Interviewer: The starting design is a 113-residue nanobody against a Brassica ubiquitin-like protease family profile domain-containing protein.

The target sequence is MKEVQKVYTPMIWADRHWVGLAIDFRAGHVDILDLLPSLYDEEDVQRFLRPILQMLPYLIRYLVKNNSRDLSPFTCQRRTGTYENTRSGDCGPVCAKFMELHLFGDPYPHMSGLTDGMVDKFRQQYAMEAYKTIVLPSYY

The starting binder is QVQLQESGGGLVQAGGSLRLSCAASGNISGLGLMGWYRQAPGKEREFVAAITSSGGTIYADSVKGRFTISRDNAKNTVYLQMNSLKPEDTAVYYCASILTGYWGQGTQVTVSS

How does it sit?

Designer: Every structure and outcome here is a computational estimate, and none has been measured. Numbering runs sequentially along each chain, without an antibody scheme.

The binder lies across a mostly helical surface. Its Tyr37, Ala96, Ile98 and Trp103 surround target Pro51, with Ile98 also reaching Ile52 and Met55. Binder Phe47, Ile58 and Ala60 meet target Tyr58. Binder Tyr37 and Trp103 hydrogen-bond to the target backbone, and binder Asp61 forms a salt bridge with target Arg61.

Interviewer: Characterise the outcome of changing the binder by p.Asn27Phe + p.Ile58Lys.

Designer: Greatly impaired predicted binding, with no reliable pose. Binder Asn27 has no stable contact, whereas Ile58 rests against target Tyr58 and Leu59. A charge on that hydrophobic patch could be costly, though the changes aren't separated. The start remains the template, meaning the best design so far.

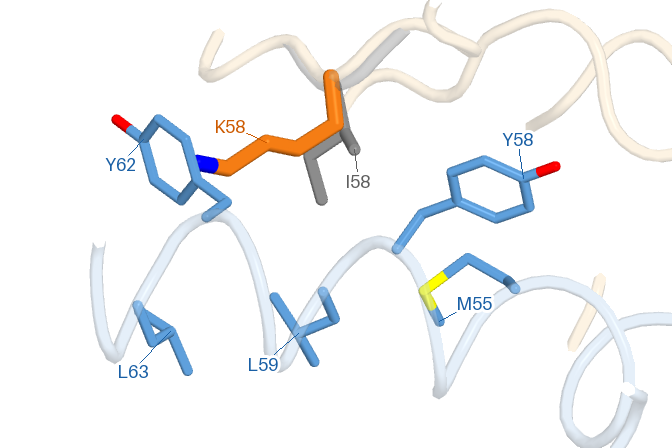
The p.Ile58Lys change is overlaid on the template's pose, old side chain gray and new orange, with target residues including Tyr58 and Leu59 in blue. Only one of the repeated predictions is pictured each time, with dashes for its possible hydrogen bonds; the text follows the consensus of the predictions, so the two can differ.

Interviewer: Is p.Ala50Lys + p.Ile58Leu a gain or a loss?

Designer: Seemingly a large loss, and the prediction cannot place the binder confidently. Its Ala50, in CDR2, only grazes target Met55. A long, charged lysine may not fit there, but the neighbouring contact with target Tyr58 and Leu59 could also suffer.

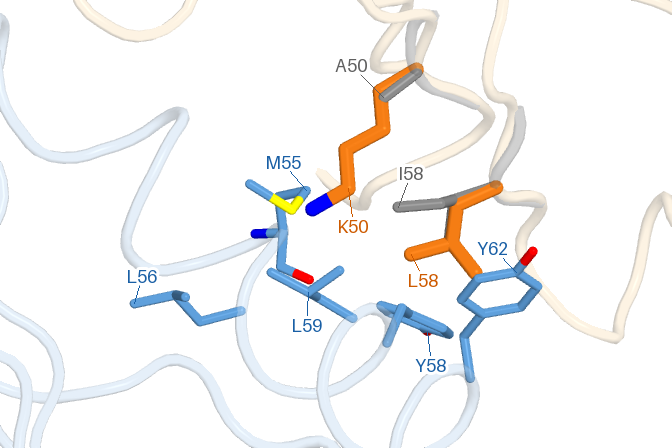
The p.Ala50Lys + p.Ile58Leu changes are overlaid on the template's pose near target Met55, Tyr58 and Leu59.

Interviewer: Is p.Ala50Ile + p.Ile98Tyr an improvement or a regression?

Designer: A predicted regression, again without a dependable pose. In the template, CDR3's Ile98 nestles against target Pro51, Ile52 and Met55. Both changes add bulk near that methionine, so crowding is plausible.

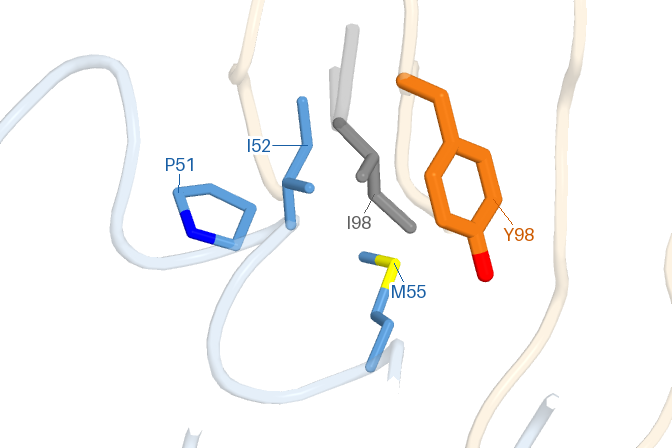
The p.Ile98Tyr change appears with target Pro51, Ile52 and Met55.

Interviewer: Would it bind better or worse after p.Gly32Glu + p.Ile58Leu?

Designer: Better, by prediction, and this becomes the template. Binder Leu58 keeps target Tyr58 and Leu59 and adds Tyr62, perhaps because leucine branches farther from the backbone. CDR1 position 32 makes no lasting contact either way, but binder Asn27 now hydrogen-bonds to target Asp15 and Leu33 meets Met55, while Leu99 loses its packing against Ile52. Neither change earns sole credit, although lysine now looks the likelier problem in the earlier Leu58 design.

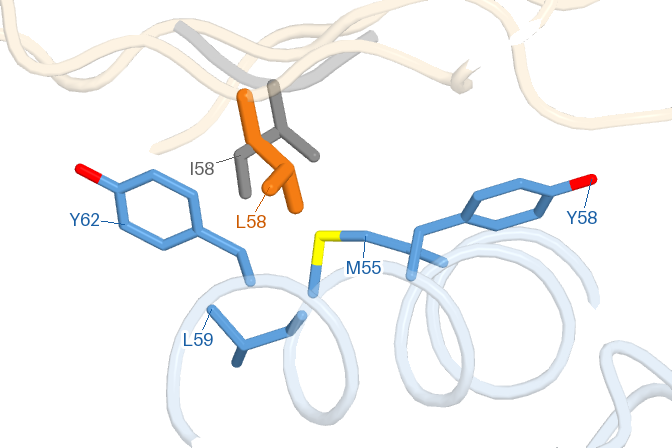
The p.Ile58Leu change appears with target Met55, Tyr58, Leu59 and Tyr62.

Interviewer: Evaluate p.Ala50Asn + p.Tyr102Ala against the template.

Designer: It probably underperforms by a wide margin, and no trustworthy pose emerges. Alanine cannot supply binder Tyr102's hydrogen bond to target Asp15, and asparagine brings a polar group beside target Met55. Either could matter.

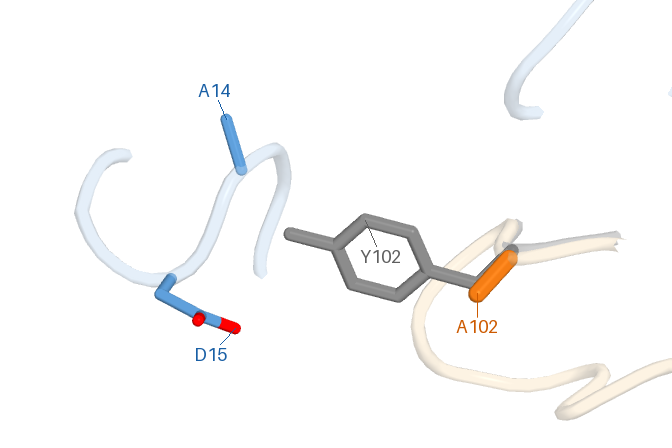
The p.Tyr102Ala change is overlaid on the template's pose near target Ala14 and Asp15.

Interviewer: Does the p.Leu99Val design bind less or more avidly?

Designer: About equally, as modelled, so the template stays. Both side chains merely brush target Met11. Binder Leu33's contact with target Met55 and Tyr102's hydrogen bond to Asp15 disappear without evident cost, suggesting neither is essential.

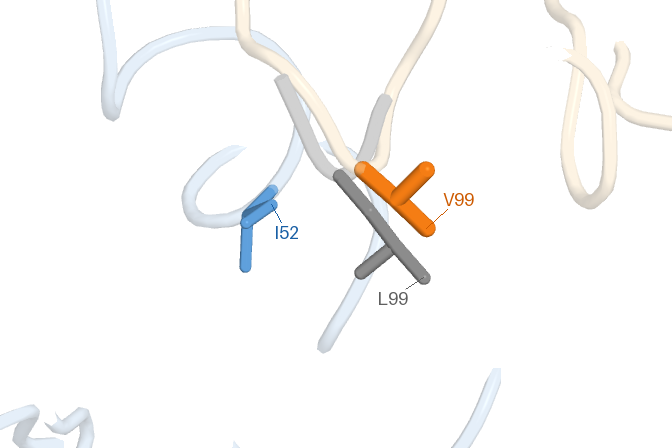
The p.Leu99Val change is shown beside target Ile52.

Interviewer: Characterise the outcome of p.Leu99Ile.

Designer: Essentially unchanged predicted binding, and it isn't kept. Isoleucine adds a glancing contact with target Ile52 to the faint one with Met11. This position seems too peripheral to distinguish similar hydrophobic residues.

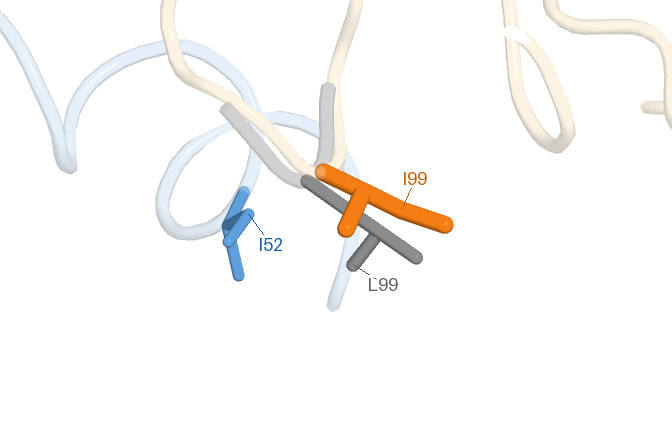
The p.Leu99Ile change is shown beside target Ile52.

Interviewer: Is p.Thr100Ala + p.Gly101Ala a gain or a loss?

Designer: The prediction is a wash, leaving the template in place. Binder Ala101 settles against target Phe48, which glycine only skims, while position 100 stays marginal. Binder Leu99 gains a backbone hydrogen bond with target Ile12, but Asn27 loses its bond to Asp15 and Ala96 its packing against Pro51. These may cancel.

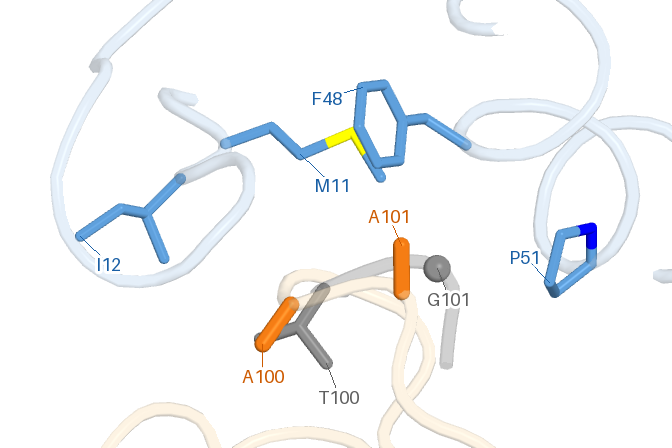
The p.Thr100Ala + p.Gly101Ala changes appear with target Met11, Ile12, Phe48 and Pro51.

Interviewer: Is p.Leu99Ile + p.Gly101Pro an improvement or a regression?

Designer: A predicted improvement, and both changes enter the template. Where glycine makes only light contact, binder Pro101 fits against target Met11, Trp13 and Phe48. Binder Trp103 also gains packing against target Arg47. Since Ile99 stays peripheral and is neutral alone, proline probably drives the gain. Its ring suits aromatic neighbours and may stiffen CDR3.

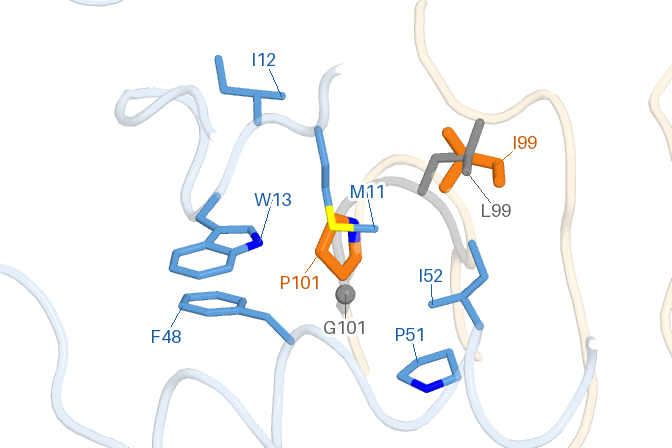
The p.Leu99Ile + p.Gly101Pro changes appear with target Met11, Trp13, Phe48 and Ile52.

Interviewer: Would binding be better or worse after p.Tyr59Lys + p.Ala96Asp?

Designer: Worse, the prediction suggests. Binder position 59 stays at the fringe of target Tyr58 and Arg61. Asp96 still meets target Pro51, but that nonpolar ring cannot compensate a carboxylate for lost water. That is a plausible cause, though not an isolated one.

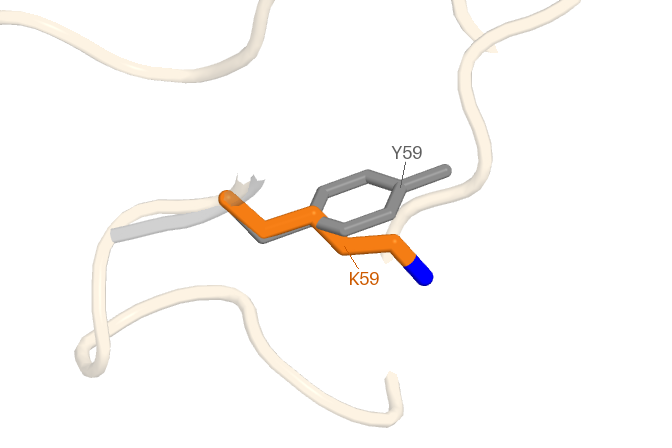
The p.Tyr59Lys change is shown with no target residue close enough to draw.

Interviewer: Evaluate p.Asn27Phe + p.Tyr59Phe.

Designer: It probably matches the template, which stays. Binder position 27 gives up a faint contact with target Asp15, and Phe59 skims target Tyr58 and Arg61 as tyrosine does. Tolerance of Phe27 here points toward Lys58 as the first design's problem.

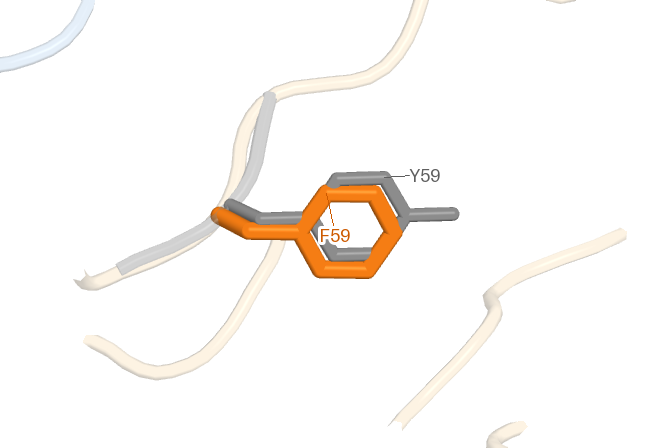
The p.Tyr59Phe change is shown with no target residue in drawing range.

Interviewer: Does the p.Pro101Leu design bind less or more avidly?

Designer: Less avidly, by prediction. Leucine still reaches target Met11, Trp13 and Phe48, so proline's shape or rigidity seems to matter beyond hydrophobicity. Elsewhere, binder Tyr37 loses packing against target Gln54 and Leu58 against Tyr58, although binder Glu44 gains a salt bridge with target Arg50.

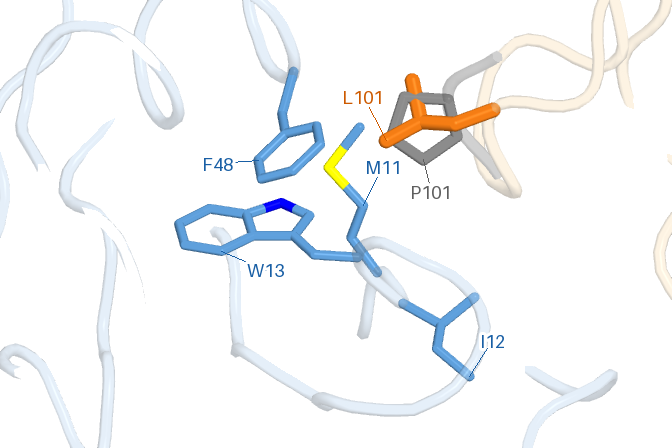
The p.Pro101Leu change appears with target Met11, Ile12, Trp13 and Phe48.

Interviewer: Characterise the outcome of p.Ser97Tyr + p.Ile98Val.

Designer: Severely impaired predicted binding. Binder Tyr97 lacks serine's light touch on target Pro51, and Val98 also lets go of Pro51 while keeping Ile52 and Met55. The bulky tyrosine might distort CDR3, or valine might be too short.

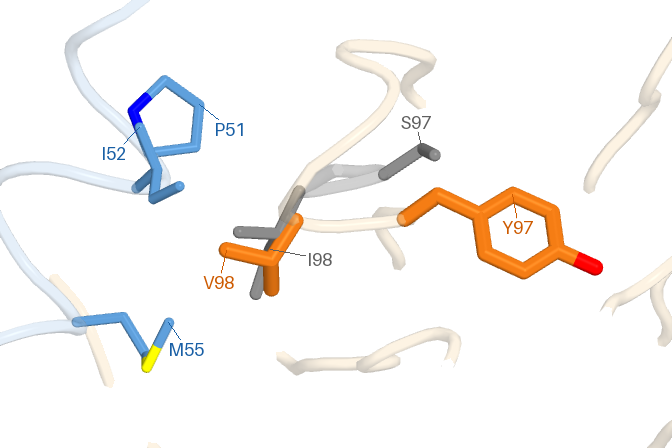
The p.Ser97Tyr + p.Ile98Val changes appear with target Pro51, Ile52 and Met55.

Interviewer: Is p.Ile98Val alone a gain or a loss?

Designer: Seemingly neither in the prediction, so Ile98 stays. The smaller valine holds target Pro51 and Ile52 but gives up Met55. That implicates Tyr97, alone or combined with valine, in the preceding loss.

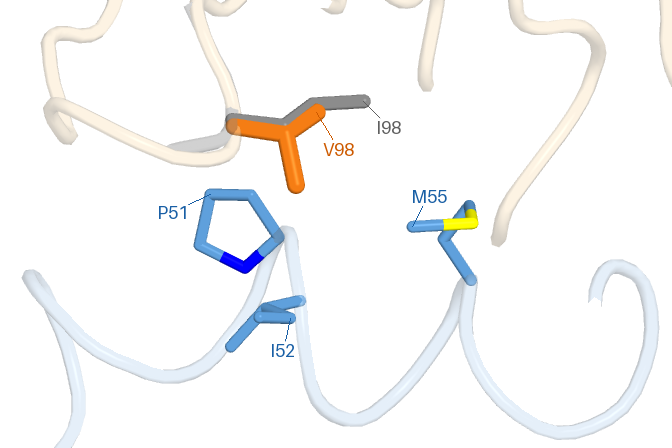
The p.Ile98Val change appears with target Pro51, Ile52 and Met55.

Interviewer: Is p.Thr52Leu an improvement or a regression?

Designer: A computed improvement, and it joins the template. Binder Thr52 has no consistent contact, whereas leucine reaches target Leu59 and Tyr62. The longer, nonpolar side chain apparently extends CDR2's cover of that hydrophobic patch. Binder Tyr59's backbone also gains a hydrogen bond to target Arg61, while Phe47 loses packing against Gln54.

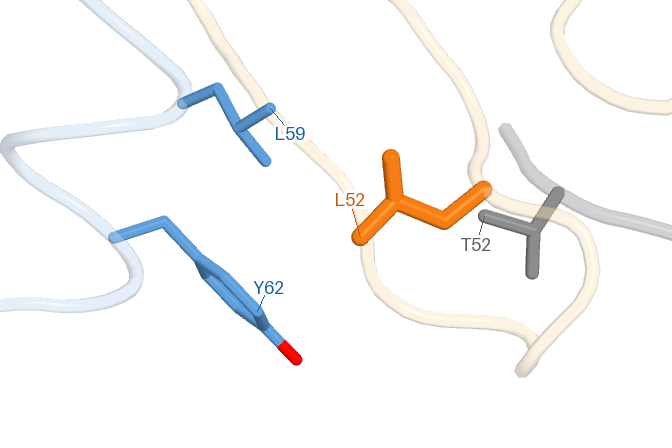
The p.Thr52Leu change appears with target Leu59 and Tyr62.

Interviewer: Would it bind better or worse after p.Gly56Ser + p.Tyr59Leu?

Designer: Neither; binding is expected to be similar, and the template stands. Binder Ser56 turns a slight contact with target Tyr62 into packing and a hydrogen bond, but position 59 loses its backbone bond to target Arg61. It may be an even trade.

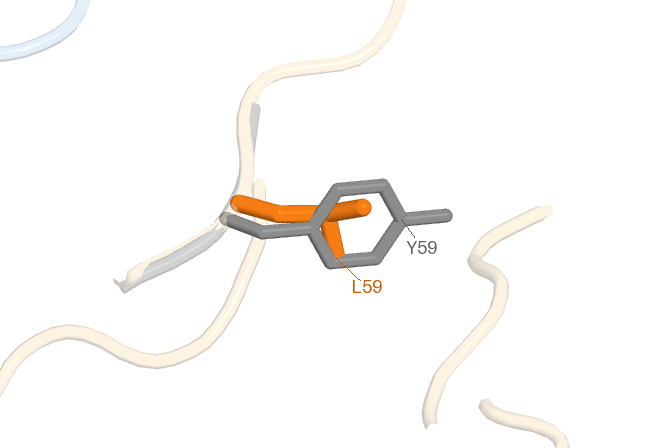
The p.Tyr59Leu change is shown with no target residue near enough to include.

Interviewer: Evaluate p.Leu52Thr + p.Leu58Val.

Designer: It probably underperforms the template. Restoring binder Thr52 removes that position's contacts with target Leu59 and Tyr62. Val58 keeps target Tyr58 and Tyr62 but no longer reaches Met55 or Leu59, so both changes thin the hydrophobic cover.

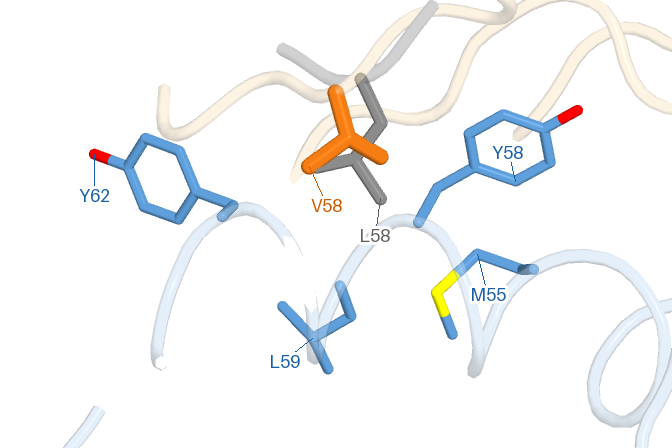
The p.Leu58Val change from this pair appears with target Met55, Tyr58, Leu59 and Tyr62.

Interviewer: With p.Leu58Val alone, does it bind less or more avidly?

Designer: Less avidly, as modelled. Valine again misses target Met55 and Leu59. Binder Leu52 also loses target Tyr62, and Trp103 loses its hydrogen bond to Arg47 and packing against Arg50. Leucine's extra reach appears to matter even with Leu52 present.

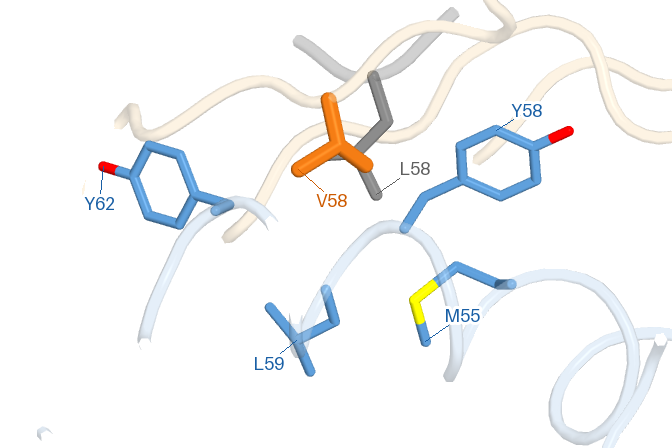
The lone p.Leu58Val change appears with target Met55, Tyr58, Leu59 and Tyr62.

Interviewer: Which design is best overall?

Designer: The one carrying p.Gly32Glu + p.Thr52Leu + p.Ile58Leu + p.Leu99Ile + p.Gly101Pro. Its predicted binding is far better than the start's, with moderate confidence in the interface.

Its sequence is QVQLQESGGGLVQAGGSLRLSCAASGNISGLELMGWYRQAPGKEREFVAAILSSGGTLYADSVKGRFTISRDNAKNTVYLQMNSLKPEDTAVYYCASIITPYWGQGTQVTVSS

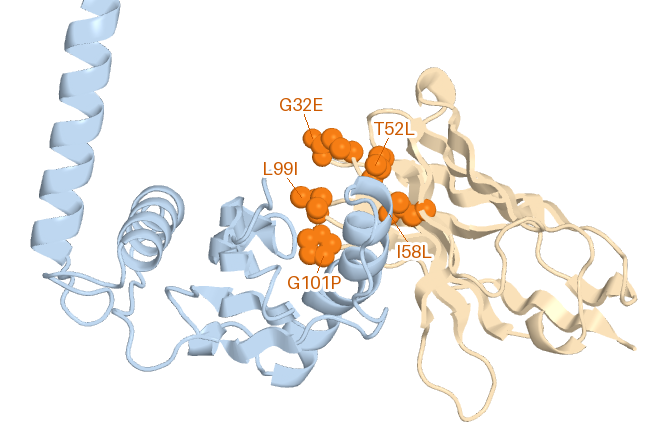
The whole final complex shows the target in pale blue and the binder in pale orange, with side chains that differ from the start as orange spheres.

Interviewer: What does this target want from a binder?

Designer: The predictions favor well-fitted nonpolar side chains on three patches. Binder leucines at 52 and 58 together cover target Met55, Tyr58, Leu59 and Tyr62. Isoleucine or valine at binder 98 meets target Pro51 and Ile52. Proline at binder 101 suits target Met11, Trp13 and Phe48.

The binder's framework supports these through aromatic Tyr37, Phe47 and Trp103, and Asp61's salt bridge to target Arg61, though no design varies them. Binder positions 27, 56, 59, 99 and 100 tolerate some substitution, and an extra hydrogen bond does not guarantee a gain.

In the binder, the predictions disfavor shortening Leu58 to valine or replacing Pro101 with leucine. Less certainly, because the evidence comes from paired changes, they favor keeping positions 50 and 97 small, avoiding tyrosine at 98, and keeping charge away from 58 and 96.